# Antibody variants at the helical surface of a PadR-family domain

A lone histidine sits among the glutamates, arginines and hydrophobic side chains of a mostly helical site on the target, the PadR N-terminal domain-containing transcription regulator from Eubacteriales. The binder was an antibody Fv, numbered here sequentially along each chain. Structures and outcomes were computed rather than measured, so every verdict on binding is a prediction from a modeled interface.

Target: MARGKKSDKDSGHSFEDYFKRAASPMLVLYLLSEEPMYVYQMTQELERRSFGVYTLSLLYPVIYRLVDQGYLEEGDKQISPDNRVRQYYRITDAGREYLHSLFPRYLKLHQAVLDIMDAGTDLGGSNR

Starting Fv: VH: EVQLVESGGGLVQPGGSLRLSCAASGFDIDVYRIHWVRQAPGKGLEWVASIRPSLGTIYYADSVKGRFTISADTSKNTAYLQMNSLRAEDTAVYYCARFKGLMGLAYWGQGTLVTVSS VL: DIQMTQSPSSLSASVGDRVTITCRASQSISSYLAWYQQKPGKAPKLLIYSASYLQSGVPSRFSGSRSGTDFTLTISSLQPEDFATYYCQQDYSYPYTFGQGTKVEIK

A model of the two together, with the target as the first chain:
Amino acid sequence: MARGKKSDKDSGHSFEDYFKRAASPMLVLYLLSEEPMYVYQMTQELERRSFGVYTLSLLYPVIYRLVDQGYLEEGDKQISPDNRVRQYYRITDAGREYLHSLFPRYLKLHQAVLDIMDAGTDLGGSNR
Amino acid sequence: EVQLVESGGGLVQPGGSLRLSCAASGFDIDVYRIHWVRQAPGKGLEWVASIRPSLGTIYYADSVKGRFTISADTSKNTAYLQMNSLRAEDTAVYYCARFKGLMGLAYWGQGTLVTVSS
Amino acid sequence: DIQMTQSPSSLSASVGDRVTITCRASQSISSYLAWYQQKPGKAPKLLIYSASYLQSGVPSRFSGSRSGTDFTLTISSLQPEDFATYYCQQDYSYPYTFGQGTKVEIK
Repeated sequence: MARGKKSDKDSGHSFEDYFKRAASPMLVLYLLSEEPMYVYQMTQELERRSFGVYTLSLLYPVIYRLVDQGYLEEGDKQISPDNRVRQYYRITDAGREYLHSLFPRYLKLHQAVLDIMDAGTDLGGSNR
Repeated sequence: EVQLVESGGGLVQPGGSLRLSCAASGFDIDVYRIHWVRQAPGKGLEWVASIRPSLGTIYYADSVKGRFTISADTSKNTAYLQMNSLRAEDTAVYYCARFKGLMGLAYWGQGTLVTVSS
Repeated sequence: DIQMTQSPSSLSASVGDRVTITCRASQSISSYLAWYQQKPGKAPKLLIYSASYLQSGVPSRFSGSRSGTDFTLTISSLQPEDFATYYCQQDYSYPYTFGQGTKVEIK
């Protein structure tokens, strides 16, 4: 991605943009581990489950890469609840195994950041 | 904290109906899938049904399909299992449960007993 | 439907024994298998998820493993509080299914 290109909404890359893009493959794999979904549905789930924090609209590049890597596959096109023909995606066995490897690695890295910053907070239970 | 509380169990005659409730707290049932699992006296566990309102997806075990209806009232944060055409083999403790992330069914209610007999 | 064949259906063992319970899936379920412990009058308690990961608060004497469609729960040194019934469950595809259970009794 070219550095320095600006959008109408910000003057550069934000911390949130980098973090969300780094985490998106894991979150997409997780959602599809629960059940197959089409892309807009995944976007809605991320937004709702994050209470509006995860509003990133760049899922297509993530999904295409995960399909290319063999972690996702295209399912049959199906009629969605809104009566449209939609491309559903599903997680593969390789994708499920990859997802299980990612989450502990994320937790370890997250705790390492807290330790470096001397935050004094454990990776606790749910915020909820 | 995540909590699930079942209610509505009792004694009912064969062919009758009963509605079970699963009151949830600590999370939004619109977003998280609620499962019903039952256990007949002295027997093993049987998964019954699940609902995820945000995706509009509902699944049933073959043993209850057409007789049971799972639903949710998200404004009350409560799931329901409407049981019709009850049979003696539906006698069981009914649990509601929820997955914790990748961790399987980590959250369970205390269960409610349904007895179907004359 | 995916059938989960659990064996043995019951076993008797002494405190300190190594106990092994097996569960076979009728088709591939990846690592989507959980183990539950249940004591009389109580709801099931999750012990192992994703075939081999220990749930928080579960003693390290419990472990799980996978070889293809065969899954194993091992208790390395049985304790008095481990006498219970154990269930495997696949959560790979609907309908989710449980094994028939293994009752672990004191010898």

At the start, heavy-chain Arg33 and Arg52 faced a cluster of target glutamates, and heavy-chain Leu102 rested on target Tyr30, Leu99, His100 and Phe103. The light chain reached target Arg96 and His100. Each mutant carried one swap and was compared with the incumbent, the best design up to that point.

## 1. Light-chain serine 52 to aspartate

This swap was predicted to be tolerated, leaving the incumbent in place. In CDR-L2, Ser52 had no stable contact, and aspartate only grazed target His100. Light-chain Tyr53 gained packing on target Pro104, but light-chain Tyr32 and Ser50 lost their hydrogen bonds and heavy-chain Leu102 left target His100.

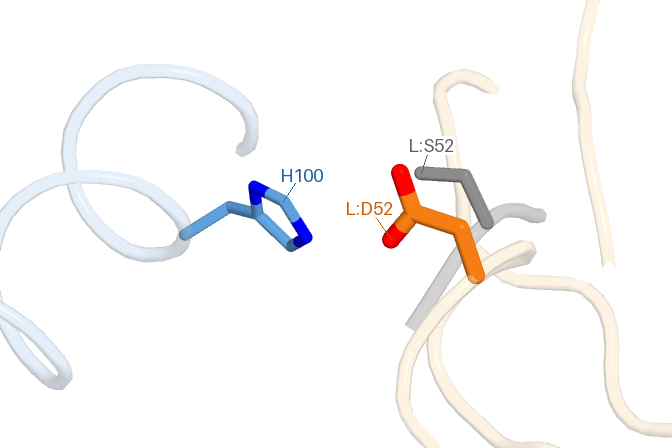
Light-chain serine 52 (gray) to aspartate (orange), with target His100 (blue). Dashes in these pictures mark polar contacts in a single prediction; a bond that most other predictions lack is treated as absent in the text.

## 2. Light-chain tyrosine 53 to asparagine

Asparagine at this CDR-L2 position ranked worse and was discarded. Tyr53 had only brushed target His100, and the mutant could not be docked with confidence. The ring may have supplied useful bulk, although so faint a contact hardly explains the loss.

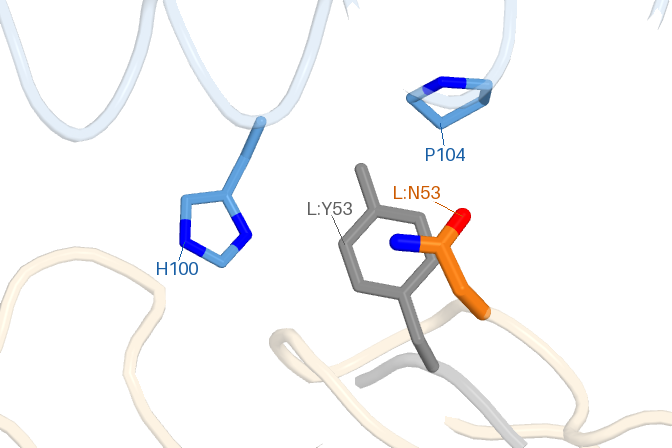
Light-chain tyrosine 53 to asparagine, with target His100 and Pro104.

## 3. Heavy-chain valine 31 to asparagine

The swap was predicted to impair binding and was dropped. Val31, in CDR-H1, had lain against target Arg49, whereas the mutant had no reliable pose. Arginine has a hydrocarbon stem, which plausibly suited valine better than a polar amide.

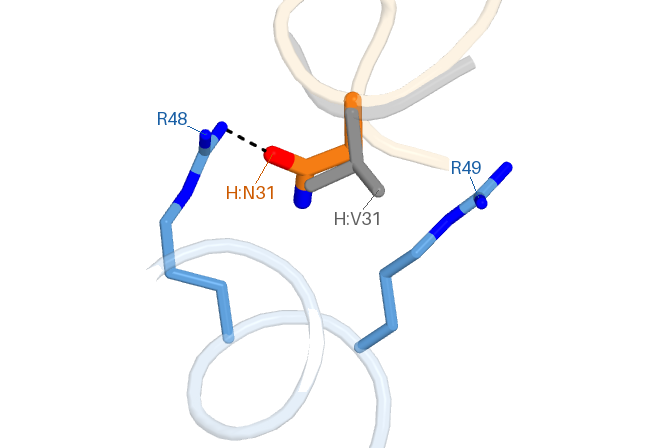
Heavy-chain valine 31 to asparagine, with target Arg48 and Arg49.

## 4. Heavy-chain arginine 52 to leucine

Leucine was computed to be unfavorable, so arginine stayed. From CDR-H2, Arg52 had formed salt bridges with target Glu34, Glu35 and Glu45, despite the nearby positive charge of target Arg49. The mutant's placement was uncertain, probably because leucine offered the acidic cluster neither charge nor hydrogen bonds.

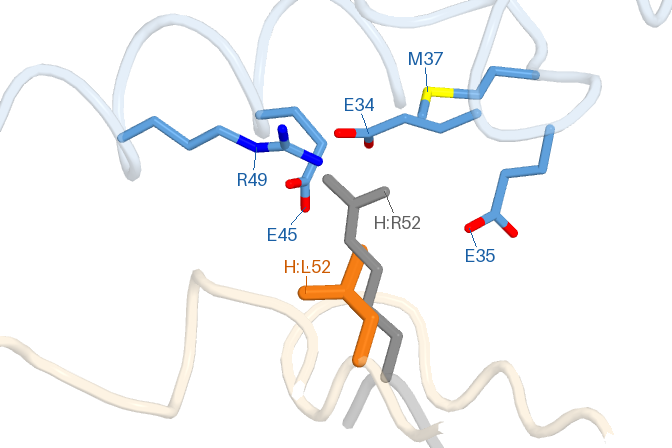
Heavy-chain arginine 52 to leucine, with target Glu34, Glu35, Met37, Glu45 and Arg49.

## 5. Light-chain serine 28 to asparagine

This mutant ranked level with the incumbent and was not kept. Ser28, in CDR-L1, had no lasting contact, and asparagine just reached target Asp93. Heavy-chain Leu102 lost its packing on target His100 and light-chain Tyr32 its hydrogen bond to target Arg96, at no evident cost.

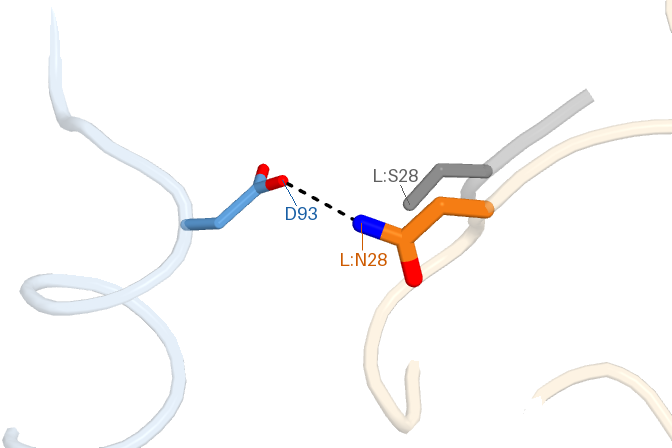
Light-chain serine 28 to asparagine, with target Asp93.

## 6. Light-chain tyrosine 92 to glutamate

Glutamate was predicted to be tolerated but was not adopted. In CDR-L3, Tyr92 had only skimmed target Asp93, and its replacement settled on no partner. There was apparently little to lose here in this background.

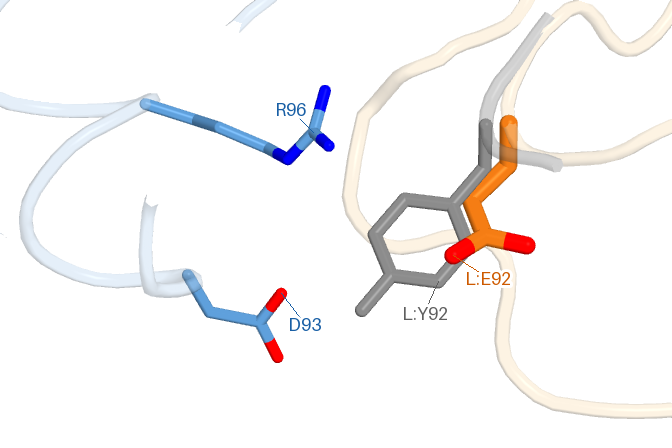
Light-chain tyrosine 92 to glutamate, with target Asp93 and Arg96.

## 7. Light-chain serine 31 to tyrosine

Tyrosine was predicted to improve binding, and this mutant became the incumbent. Ser31, in CDR-L1, had made no consistent contact, while the larger ring packed against target Glu97 and His100. Light-chain Tyr53 also came to rest on target Pro104.

Light-chain Tyr32 and Ser50 lost their hydrogen bonds, and heavy-chain Leu102 left target His100. The same secondary gain and losses had accompanied the neutral first mutant, which points to the new ring's own packing as the likely benefit.

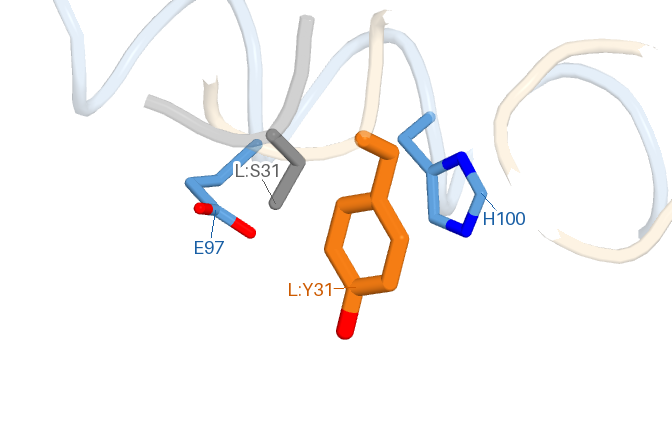
Light-chain serine 31 to tyrosine, with target Glu97 and His100.

## 8. Heavy-chain tyrosine 32 to glutamate

The ranking was essentially unchanged by this CDR-H1 swap, and the incumbent stood. Tyr32 had packed on target Arg49, but glutamate formed no stable contact despite its complementary charge. Salt bridges from heavy-chain Asp30 to target Arg48 and from heavy-chain Arg52 to target Glu45 disappeared. A new backbone hydrogen bond from heavy-chain Gly101 to target Tyr30 may have partly compensated.

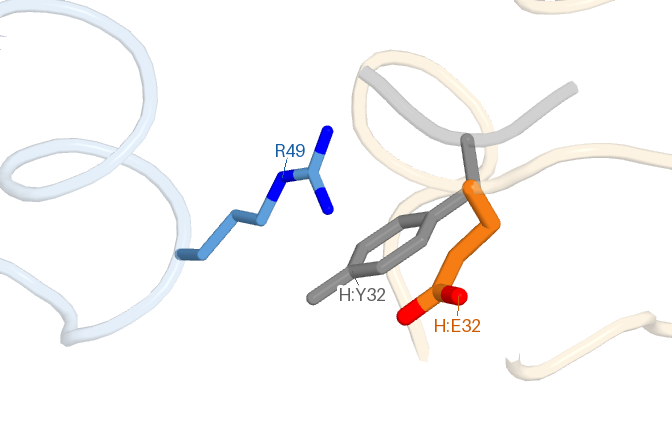
Heavy-chain tyrosine 32 to glutamate, with target Arg49.

## 9. Light-chain tyrosine 92 to phenylalanine

Phenylalanine was predicted to be severely damaging and was rejected. In the current incumbent, Tyr92 hydrogen-bonded to target Asp93 and packed on target Arg96. Without the hydroxyl, no dependable pose emerged. Glutamate had been tolerated earlier, when this position was scarcely engaged, so the hydroxyl may have mattered only in the new background. Alternatively, this charged patch may have accepted polar side chains more readily than a purely hydrophobic one.

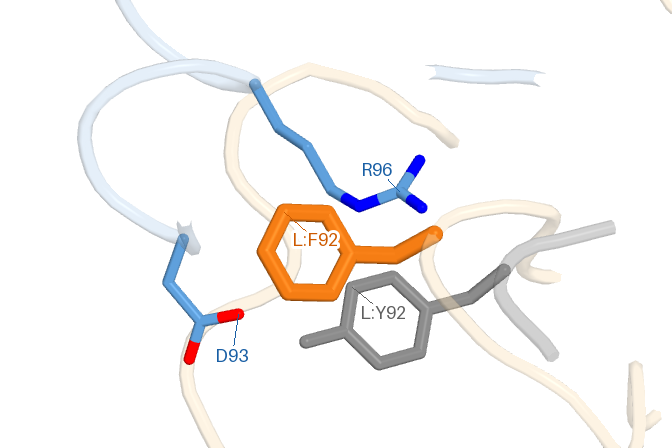
Light-chain tyrosine 92 to phenylalanine, with target Asp93 and Arg96.

## 10. Light-chain tyrosine 53 to histidine

Histidine ranked worse, and tyrosine was retained. Tyr53 now packed on target His100 and Pro104, which the smaller ring only grazed. Heavy-chain Gly101 gained a backbone hydrogen bond to target Tyr30, while heavy-chain Tyr32 lost target Arg49. Together with the asparagine result, this suggested a need for a large aromatic side chain.

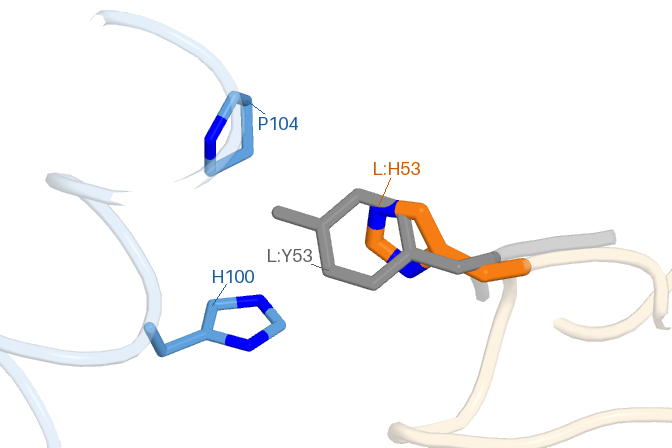
Light-chain tyrosine 53 to histidine, with target His100 and Pro104.

## 11. Heavy-chain aspartate 30 to glutamine

This CDR-H1 swap was computed to be neutral and was set aside. Asp30 had formed a salt bridge with target Arg48, and glutamine found no steady partner. The bridge seemed dispensable, as can happen when water competes for both charges.

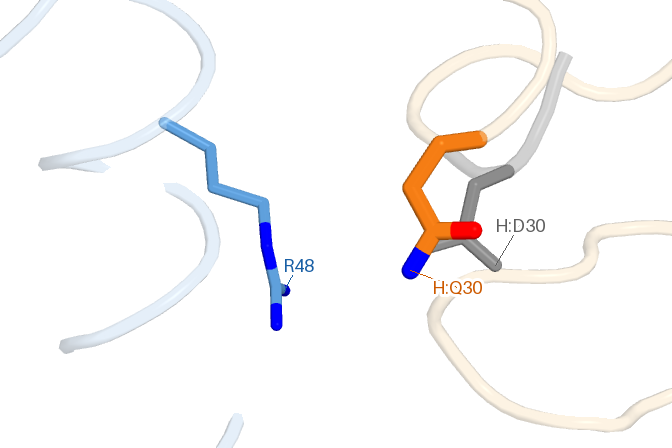
Heavy-chain aspartate 30 to glutamine, with target Arg48.

## 12. Light-chain tyrosine 32 to glutamine

Glutamine was predicted to be advantageous and joined light-chain Tyr31 in a new incumbent. Both the old and new CDR-L1 side chains packed on target Arg96, so the visible gains lay nearby. Light-chain Ser30 now packed on target Arg96, light-chain Tyr92 packed on target Asp93, and light-chain Ser50 made a backbone hydrogen bond with target His100. The slimmer, more flexible side chain may have let these loops settle closer to the helix.

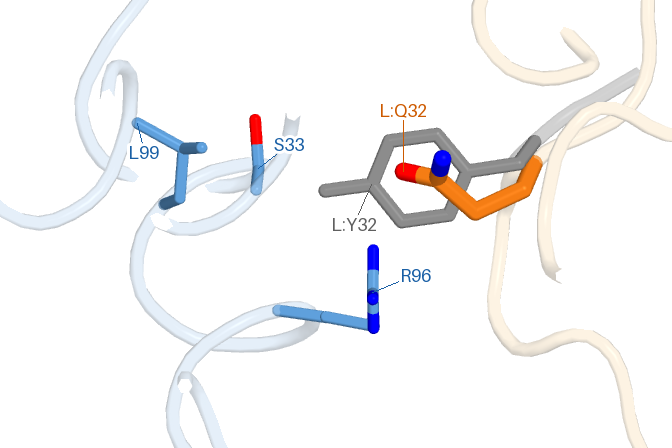
Light-chain tyrosine 32 to glutamine, with target Ser33, Arg96 and Leu99.

## 13. Light-chain serine 50 to tyrosine

The mutant ranked alongside the incumbent and was not carried forward. In CDR-L2, serine's backbone hydrogen bond with target His100 gave way to tyrosine packing on that residue and a hydrogen bond to the backbone of target Arg96. This appeared to be an even trade.

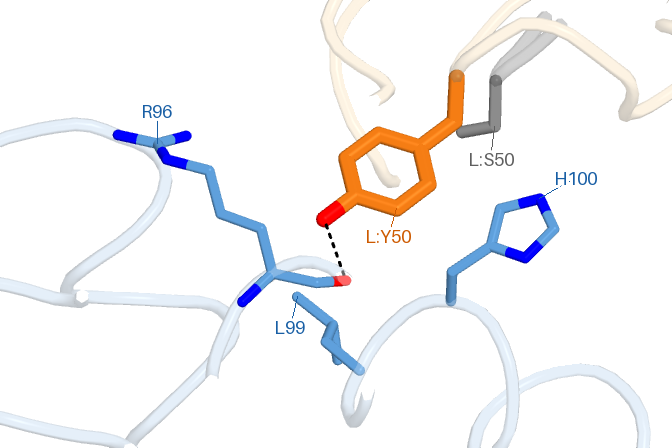
Light-chain serine 50 to tyrosine, with target Arg96, Leu99 and His100.

## 14. Heavy-chain tyrosine 32 to phenylalanine

Removing this hydroxyl was predicted to be tolerated, and the incumbent remained. Phenylalanine packed on target Arg49 as tyrosine had. Since glutamate had also been tolerated, neither ring nor hydroxyl appeared essential here.

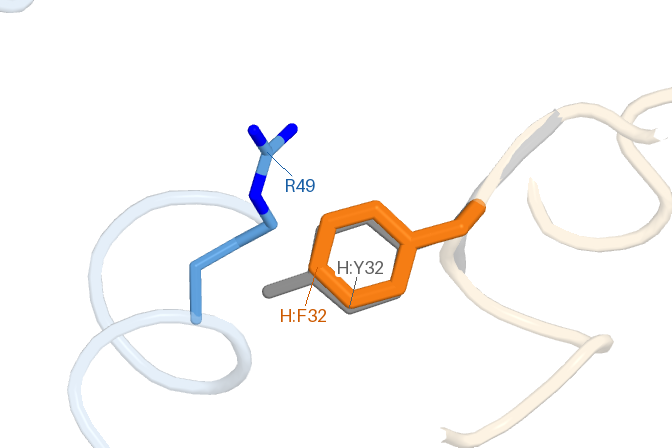
Heavy-chain tyrosine 32 to phenylalanine, with target Arg49.

## 15. Light-chain serine 52 to aspartate

On the current background, this swap was computed to be favorable and was adopted. Ser52 had lightly touched target His100, whereas aspartate hydrogen-bonded to it, a natural pairing of carboxylate and imidazole. Heavy-chain Met103 gained packing on target Glu34, and heavy-chain Val31 left target Arg49. The same swap had been neutral in the starting Fv, so the intervening CDR-L1 changes probably brought the position within bonding distance.

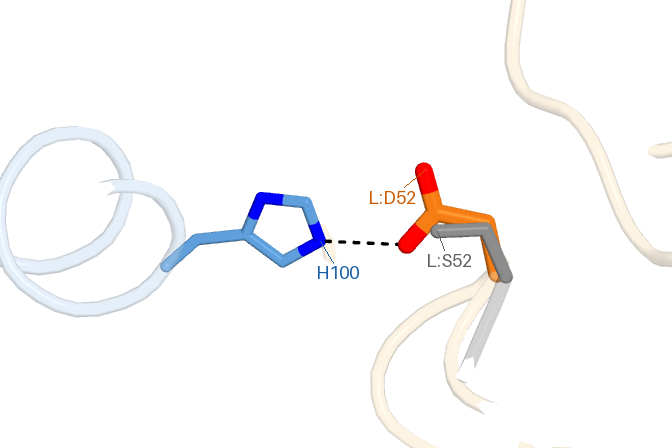
Light-chain serine 52 to aspartate in the later background, with target His100.

## Final design

The best design combined three light-chain swaps: serine 31 to tyrosine, tyrosine 32 to glutamine and serine 52 to aspartate. It ranked far better than the starting Fv and had a confidently predicted interface.

Final Fv: VH: EVQLVESGGGLVQPGGSLRLSCAASGFDIDVYRIHWVRQAPGKGLEWVASIRPSLGTIYYADSVKGRFTISADTSKNTAYLQMNSLRAEDTAVYYCARFKGLMGLAYWGQGTLVTVSS VL: DIQMTQSPSSLSASVGDRVTITCRASQSISYQLAWYQQKPGKAPKLLIYSADYLQSGVPSRFSGSRSGTDFTLTISSLQPEDFATYYCQQDYSYPYTFGQGTKVEIK

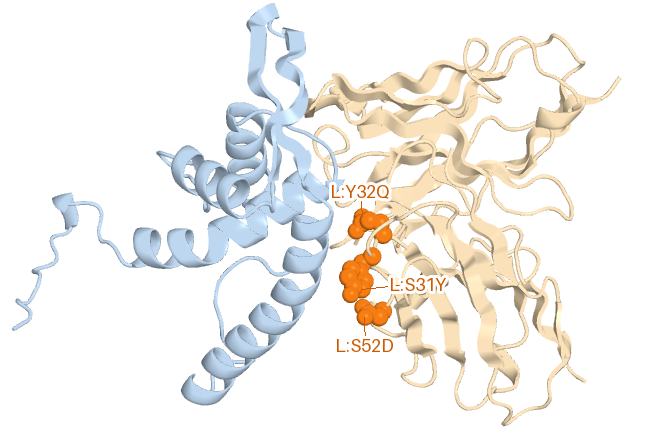
The final complex, with the target pale blue, the binder pale orange and side chains that differ from the start as orange spheres.

## What the predictions favor

At the target's acidic cluster of Glu34, Glu35 and Glu45, the predictions favor positive charge, supplied by heavy-chain Arg52 and supported by heavy-chain Arg33. Beside target Arg48 and Arg49, they prefer heavy-chain Val31 to asparagine, while heavy-chain positions 30 and 32 are more permissive. Heavy-chain Leu102 covers target Tyr30, Leu99 and Phe103, although it was never varied.

The predicted gains center on the target helix running from Asp93 to Pro104. Target His100 is best served by large aromatic rings at light-chain positions 31 and 53 and, once CDR-L1 is suitably arranged, an aspartate at light-chain 52. Near target Asp93 and Arg96, the models favor a slim glutamine at light-chain 32 and a tyrosine with its hydroxyl intact at light-chain 92. The changes to avoid are a hydrophobic replacement for heavy-chain Arg52, asparagine at heavy-chain 31, a smaller side chain at light-chain 53 and phenylalanine at light-chain 92.